Designing a nanobody against ribosomal protein bS20

The helices of bacterial small ribosomal subunit protein bS20 pose a mixed chemical problem. Lysines, arginines and glutamates lie beside leucines and isoleucines, so a binder must negotiate both kinds of charge as well as nonpolar surface. All structures and binding effects described here come from computation rather than measurement.

The target sequence is: MPIIKSAIKRVRVEARRQKRNTITKNRYKELVKEFTALIGNGKTDEAAKLFPIVQKSLDMAVKKNLLHKNNVARKKSSLAKMLGNKPAANTETKPAAKKAPAKKEA

The starting nanobody is: EVQLQESGGGLVQAGGSLRLSCAASGSDDDDFRTGWYRQAPGKQREVVAVIGVMYLPTYVDSVKGRFTISRDNAKNTVYLQMNSLKPEDTAVYYCNVRYLLGDTEDEWGKGTLVTVSS

A model of the two together, with the target as the first chain:
């Protein structure tokens, strides 16, 4: 029966897919952990250098259907806030976050 | 296609020091992280020290304060400075490369033997 050969091929294809998906999942989890650790150790400049790689790893997980795009968008925003999302790499916080009383600046 | 070559192992008395080196060749892209693992006879391979992409080192508790991992990007080499060695540090030490992106499996060196005598 040709069905038996087809079933064997499908088992091997699925096993390879699962292995690749596991590697991709481990990569983004590890990168997020390293990013968070850099922030927690005050190494914000290093975290900023890692951030594009973290974003790419999350995008790969979306491409492989391991994460949903809306969840990744929320995660990216959260990680960006940890950096302060500012080029000012100094200790000086610009006058209390722009002194915006309740309005947004542009 | 990173190829890893460990060196610096050997026999040393307890309390002594060794410096292990791991030279990476084949691909000069630094989009990977590196670390040292060890395997004592009859035991599973365990992590010793990992240095992340941005040089943030992590150590297993049993070597903290005694071992220091470092990376020299100019030489594409990772070092493990091992001080205050104990007999329980006796193992084969392996260098590891983990790619940051994609789904390529880790690369491993062949290992270098470290023997610490009483």
């Amino acid at each position: 029966m040709p069905i038996i050969k087809s079933a064997i091929k499908r088992v091997r294809v699925e096993a390879r897919r699962q292995k690749r998906n596991t590697i991709t999942k481990n990569r983004y989890k590890e990168l997020v952990k390293e990013f968070t650790a850099l922030i927690g150790n005050g190494k914000t400049d290093e975290a900023a250098k890692l951030f594009p790689i973290v974003q790419k790893s999350l995008d790969m997980a979306v491409k492989k259907n391991l994460l949903h795009k809306n969840n990744v968008a929320r995660k990216k925003s959260s990680l960006a806030k940890m950096l302060g999302n500012k080029p000012a790499a100094n200790t000086e916080t610009k006058p209390a976050a722009k002194k915006a009383p309740a309005k947004k600046e542009a | 296609e990173v190829q890893l070559q460990e060196s610096g192992g050997g026999l040393v008395q307890a309390g002594g020091s060794l410096r292990l080196s791991c030279a990476a060749s084949g691909s000069d892209d630094d989009d990977f992280r590196t670390g040292w693992y060890r395997q004592a006879p009859g035991k599973q391979r365990e992590v010793v020290a990992v240095i992340g992409v941005m040089y943030l080192p992590t150590y297993v508790d049993s070597v903290k304060g005694r071992f220091t991992i470092s990376r020299d990007n100019a030489k594409n080499t990772v070092y493990l400075q091992m001080n205050s060695l104990k007999p329980e540090d006796t193992a084969v030490y392996y260098c590891n490369v983990r790619y940051l992106l994609g789904d390529t499996e880790d690369e491993w060196g062949k290992g270098t033997l470290v023997t610490v005598s009483s």

Residues are numbered sequentially along each chain, with no antibody numbering scheme. Each step mutates the nanobody and is compared with the parent, the best design so far.

1. What happens with G102N in CDR3? The result is a large predicted loss. The binder's Gly102 hydrogen-bonds through its backbone to target Arg27, whereas the variant cannot be placed reliably on the target. Asparagine may be too bulky for this part of the loop. The starting design remains the parent.

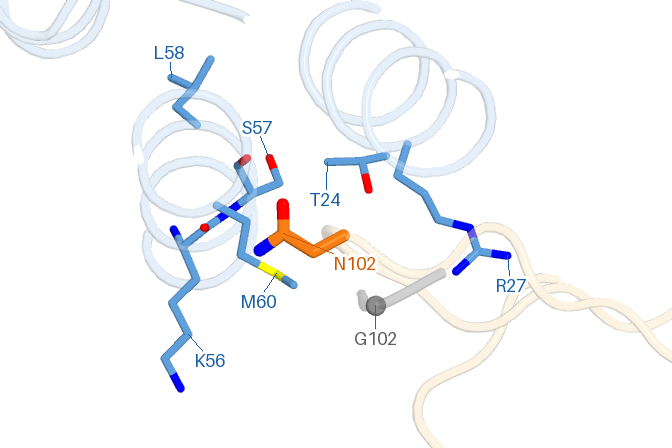
G102N, overlaid on the parent's pose near Thr24, Arg27 and Met60, with the old side chain gray, the new one orange and target residues blue. These views use one predicted model apiece and draw its polar contacts as dashes; the discussion ignores those that don't recur across predictions.

2. How does D31N/T104S fare? Predicted binding is improved, and both mutations are carried forward. In CDR1, Asp31 has no lasting contact, but neutral Asn31 rests against target Ile53, perhaps because an uncharged group is easier to bury there. Ser104 keeps the backbone hydrogen bond that Thr104 makes to target Arg27. Neither mutation can be credited alone.

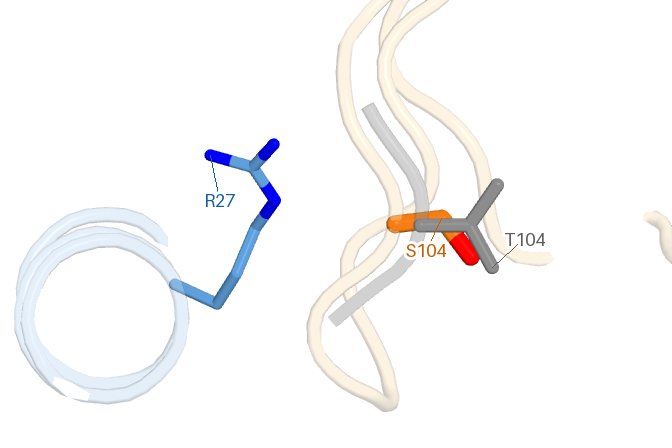
T104S beside target Arg27.

3. What does L56H/D103V do? The modelled interface deteriorates sharply, leaving no dependable binding pose. In the parent, CDR2 Leu56 lies against target Ala37, Leu38 and Lys43, while CDR3 Asp103 touches Ile23 and forms salt bridges with Arg20 and Lys64. Histidine is more polar than leucine and valine has no charge, so either could be responsible. Both are discarded.

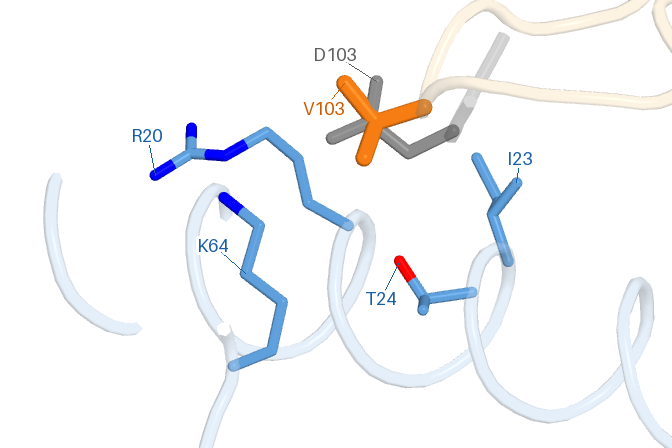
D103V with target Arg20, Ile23, Thr24 and Lys64.

4. Where does N31Y/L101A land? It comes out far behind in the prediction, with no settled pose, and is dropped. The parent's Asn31 touches target Ile53, and its Leu101 fits against Ile53, Lys56 and Ser57. Alanine is probably too short to cover that surface, although tyrosine could also crowd Ile53.

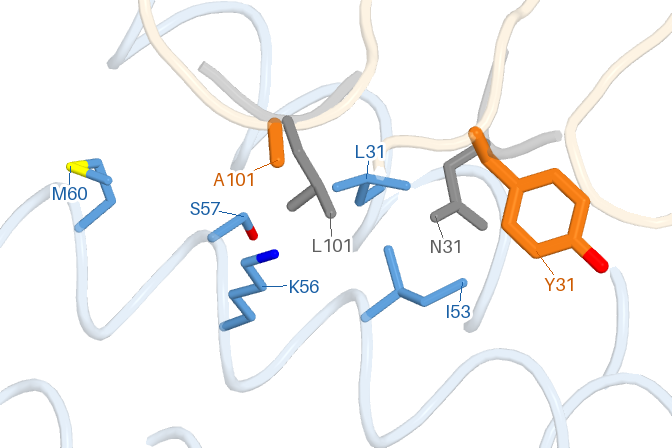
N31Y/L101A around target Ile53, Lys56, Ser57 and Met60.

5. What follows from V53Y/E105D? Predicted binding is greatly reduced, so the parent stays. Binder position 53 keeps its backbone hydrogen bond to target Glu34, but tyrosine contacts Ile53 where valine contacts Leu50. Asp105 preserves the salt bridge of Glu105 to target Lys19 and adds contact with Ile23. Elsewhere, the binder's Arg98 and Leu100 lose their packing against target Arg27 and Leu31, respectively, suggesting that the larger ring or the shorter acid shifts the fit.

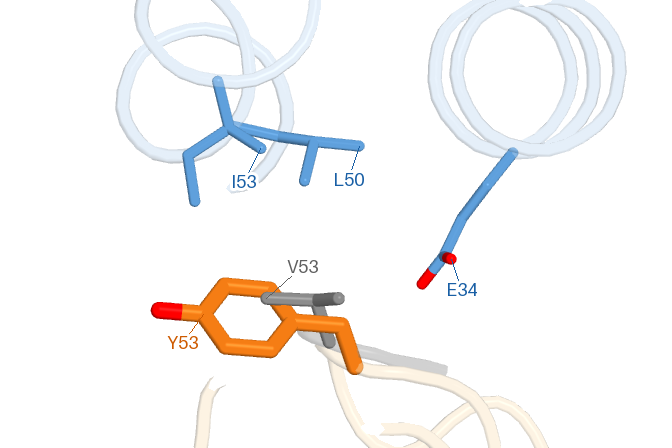
V53Y with target Glu34, Leu50 and Ile53.

6. How does R98T/D103Q compare with the parent? It brings a large predicted loss and is set aside. The binder's Arg98 forms a salt bridge with target Glu30, despite lying near the like-charged Arg27, while Thr98 only rests against Arg27. Gln103 trades the aspartate's bridges to target Arg20 and Lys64 for a hydrogen bond to Thr24. The lost charge pairs probably outweigh any relief from repulsion.

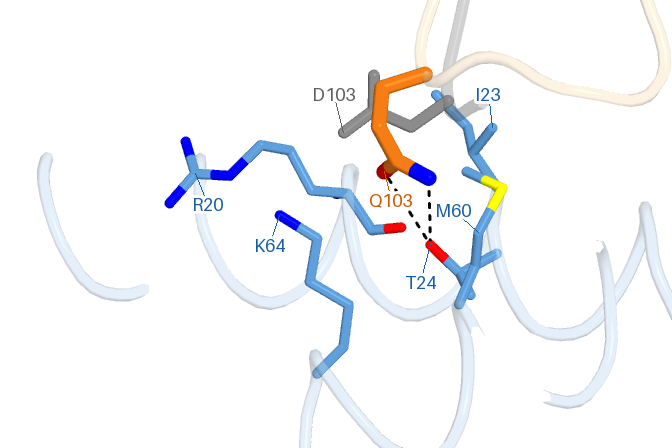
D103Q among target Arg20, Thr24, Met60 and Lys64.

7. What is the effect of Y99F? It comes out ahead in the prediction and becomes the parent. This CDR3 mutation removes only a hydroxyl group, and both residues hydrogen-bond to target Arg27 through the backbone. The contacts do not explain the gain.

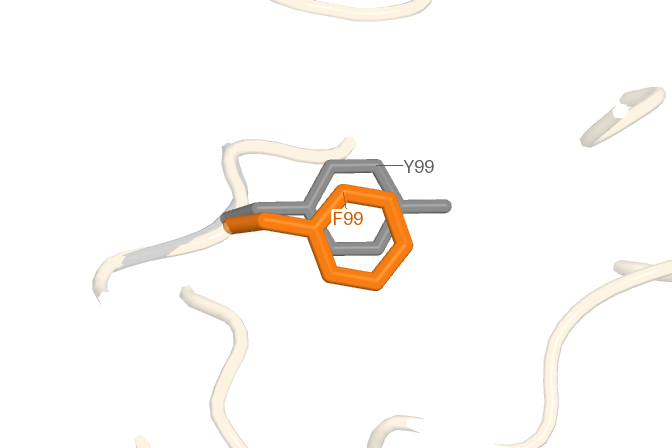
Y99F, with no target residue near enough to be drawn.

8. What comes of L101V? The modelled interface deteriorates severely, and leucine is retained. Leu101 spans target Ile53, Lys56, Ser57 and Met60, but valine reaches only Lys56 and Ser57, missing both hydrophobic partners. Since this mutation is made alone, it suggests that the position needs reach and shape as well as nonpolar character.

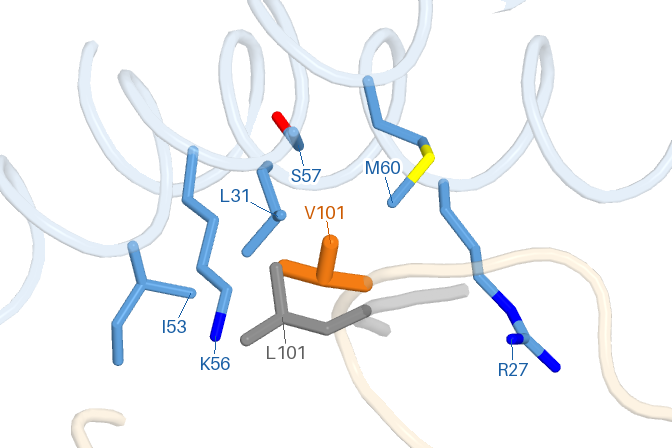
L101V facing target Ile53, Lys56, Ser57 and Met60.

9. How does L56V/D103N turn out? Predicted binding is much reduced, and neither mutation is kept. Leu56 sits against target Ala37 and Leu38, whereas the shorter valine merely grazes Leu38 and Lys43. Asn103 resembles aspartate in shape and still touches target Arg20, but loses Ile23 and both salt bridges. The binder's Val53 also loses its hydrogen bond to target Glu34, and Leu100 its contact with Glu30, so the disturbance appears to spread.

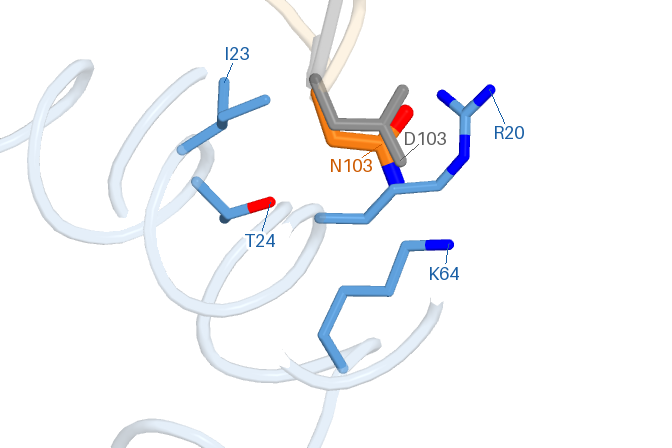
D103N near target Arg20, Ile23, Thr24 and Lys64.

10. What does the prediction make of L56N/G102Y? The pair falls far behind and is dropped. Polar Asn56 holds none of leucine's contacts with target Ala37 and Leu38. Tyr102, like the parent's glycine, only brushes target Ile23, Arg27 and Met60, and the neighbouring Leu101 loses Met60. The ring seems to add bulk without useful packing, though the change at 56 could account for the loss.

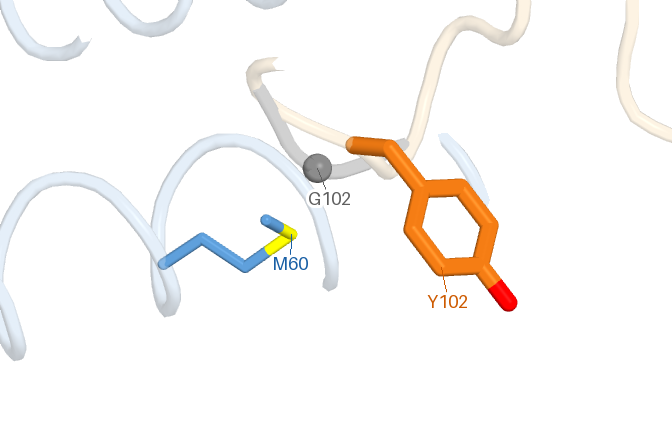
G102Y beside target Met60.

11. How does F99R/D103Y perform? Predicted binding is reduced, and the parent is unchanged. Arg99 keeps the backbone hydrogen bond to target Arg27 but adds positive charge near a basic surface. Tyr103 lies against target Arg20, Ile23 and Lys64 without the aspartate's salt bridges. Aromatic packing may replace only part of their contribution.

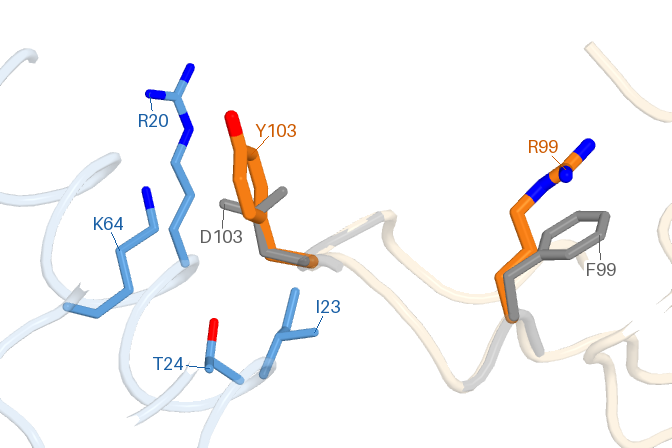
F99R/D103Y with target Arg20, Ile23, Thr24 and Lys64.

12. What happens with L100M/G102S? The modelled interface improves, and both mutations join the parent. Met100 keeps leucine's contacts with target Glu30 and Leu31 and also reaches Arg27, plausibly through its longer, more flexible side chain. Ser102, like glycine, only skims the target, and may be small enough to fit where asparagine and tyrosine seem not to. The binder's Asp103 loses contact with target Ile23. The gain belongs to the pair.

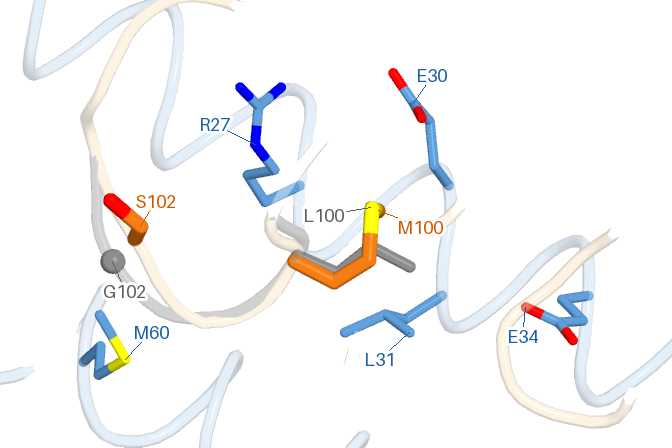
L100M/G102S near target Arg27, Glu30, Leu31 and Met60.

13. Where does R98S/L101P stand? It shows a large predicted loss, yields no trustworthy pose and is discarded. Serine cannot reproduce the salt bridge from Arg98 to target Glu30. Proline lacks the reach of Leu101 across target Ile53, Lys56, Ser57 and Met60, and may also distort the CDR3 backbone.

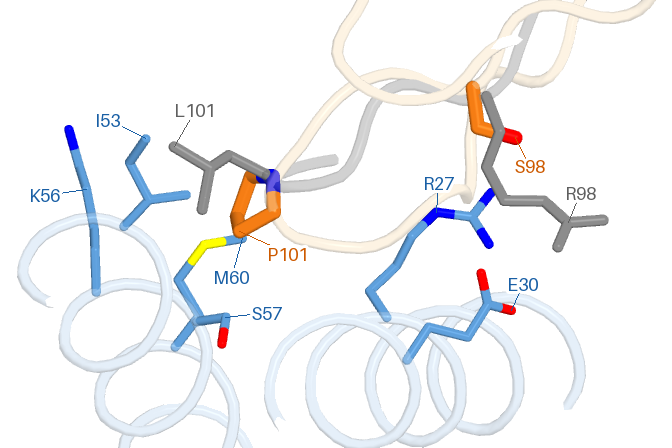
R98S/L101P, overlaid on the parent's pose, with target Arg27, Glu30, Ile53 and Met60.

14. What results from R33L/L101N? The variant comes out far behind in the prediction, so the parent stays. In CDR1, Arg33 forms a salt bridge with target Glu30, which leucine scarcely reaches. Asn101 makes no stable contact in place of leucine's packing, and the binder's Met100 loses target Glu30. Each mutation appears to mismatch its surroundings, one nonpolar beside an acid and the other polar beside a hydrophobic patch.

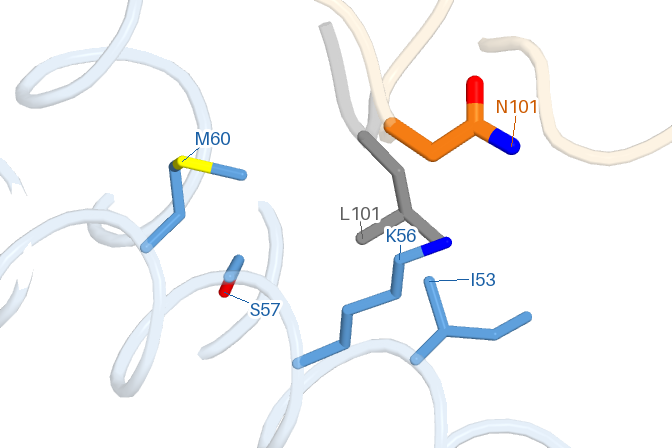
L101N with target Ile53, Lys56, Ser57 and Met60.

15. How does M54W/F99E fare? Predicted binding is greatly reduced, and both mutations are dropped. CDR2 Met54 nestles among target Leu38, Glu46, Lys49 and Leu50, with a backbone hydrogen bond to Glu34. Tryptophan, perhaps too broad and rigid, contacts only Ile53. Glu99 keeps the backbone hydrogen bond to target Arg27 but gains no salt bridge. The binder's Leu101 also loses target Met60, and Asp103 its bridge to Arg20.

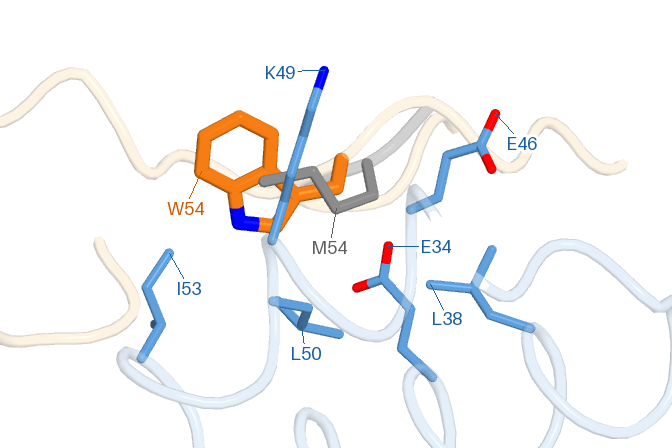
M54W with target Glu34, Leu38, Glu46, Lys49, Leu50 and Ile53.

16. What does R98S/D103F do? The modelled interface deteriorates, and the parent is kept. Ser98 gives up the bridge to target Glu30 and hardly touches Arg27, while the binder's Met100 also loses Glu30. Phe103 exchanges its salt bridges for packing against target Arg20, Thr24, Met60 and Lys64. The loss is smaller than in step 6, which has a different parent, hinting again that a ring at 103 compensates in part.

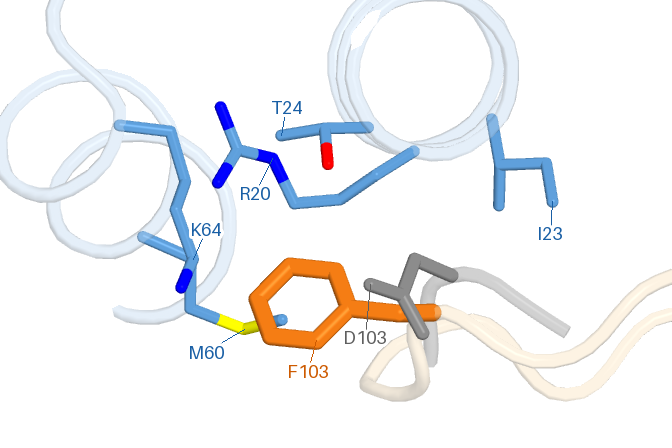
D103F among target Arg20, Thr24, Met60 and Lys64.

The best design is the one from step 12. It carries D31N/Y99F/L100M/G102S/T104S, has a confidently modelled interface and comes out far ahead of the start in the prediction.

Its sequence is: EVQLQESGGGLVQAGGSLRLSCAASGSDDDNFRTGWYRQAPGKQREVVAVIGVMYLPTYVDSVKGRFTISRDNAKNTVYLQMNSLKPEDTAVYYCNVRFMLSDSEDEWGKGTLVTVSS

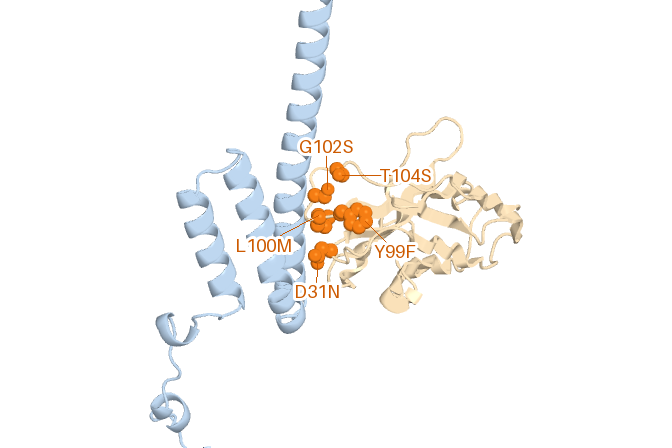
The final complex, with the target pale blue, the binder pale orange and the side chains that differ from the start as orange spheres.

What does this target want from a binder? The predictions favor nonpolar side chains of the right length: Leu101 across target Ile53 and Met60, Met54 between Leu38 and Leu50, Leu56 against Ala37 and Leu38, Val53 on Leu50, and Met100 by Leu31. Around these they favor matched charges, with the binder's Arg33 and Arg98 at target Glu30, Asp103 at Arg20 and Lys64, Glu105 at Lys19, and Asp106 at Arg27. Target Arg27 and Glu34 also hydrogen-bond to the binder's backbone. The favored design has phenylalanine at 99, neutral asparagine at 31 and small serines at 102 and 104.

The predictions argue against shortening the leucines at 56 and 101 or making them polar, adding bulk at 53, 54 or 102, and removing the charges at 33, 98 or 103. Of these, only L101V and G102N are tested alone, so the other cautions rest on paired mutations and are less certain.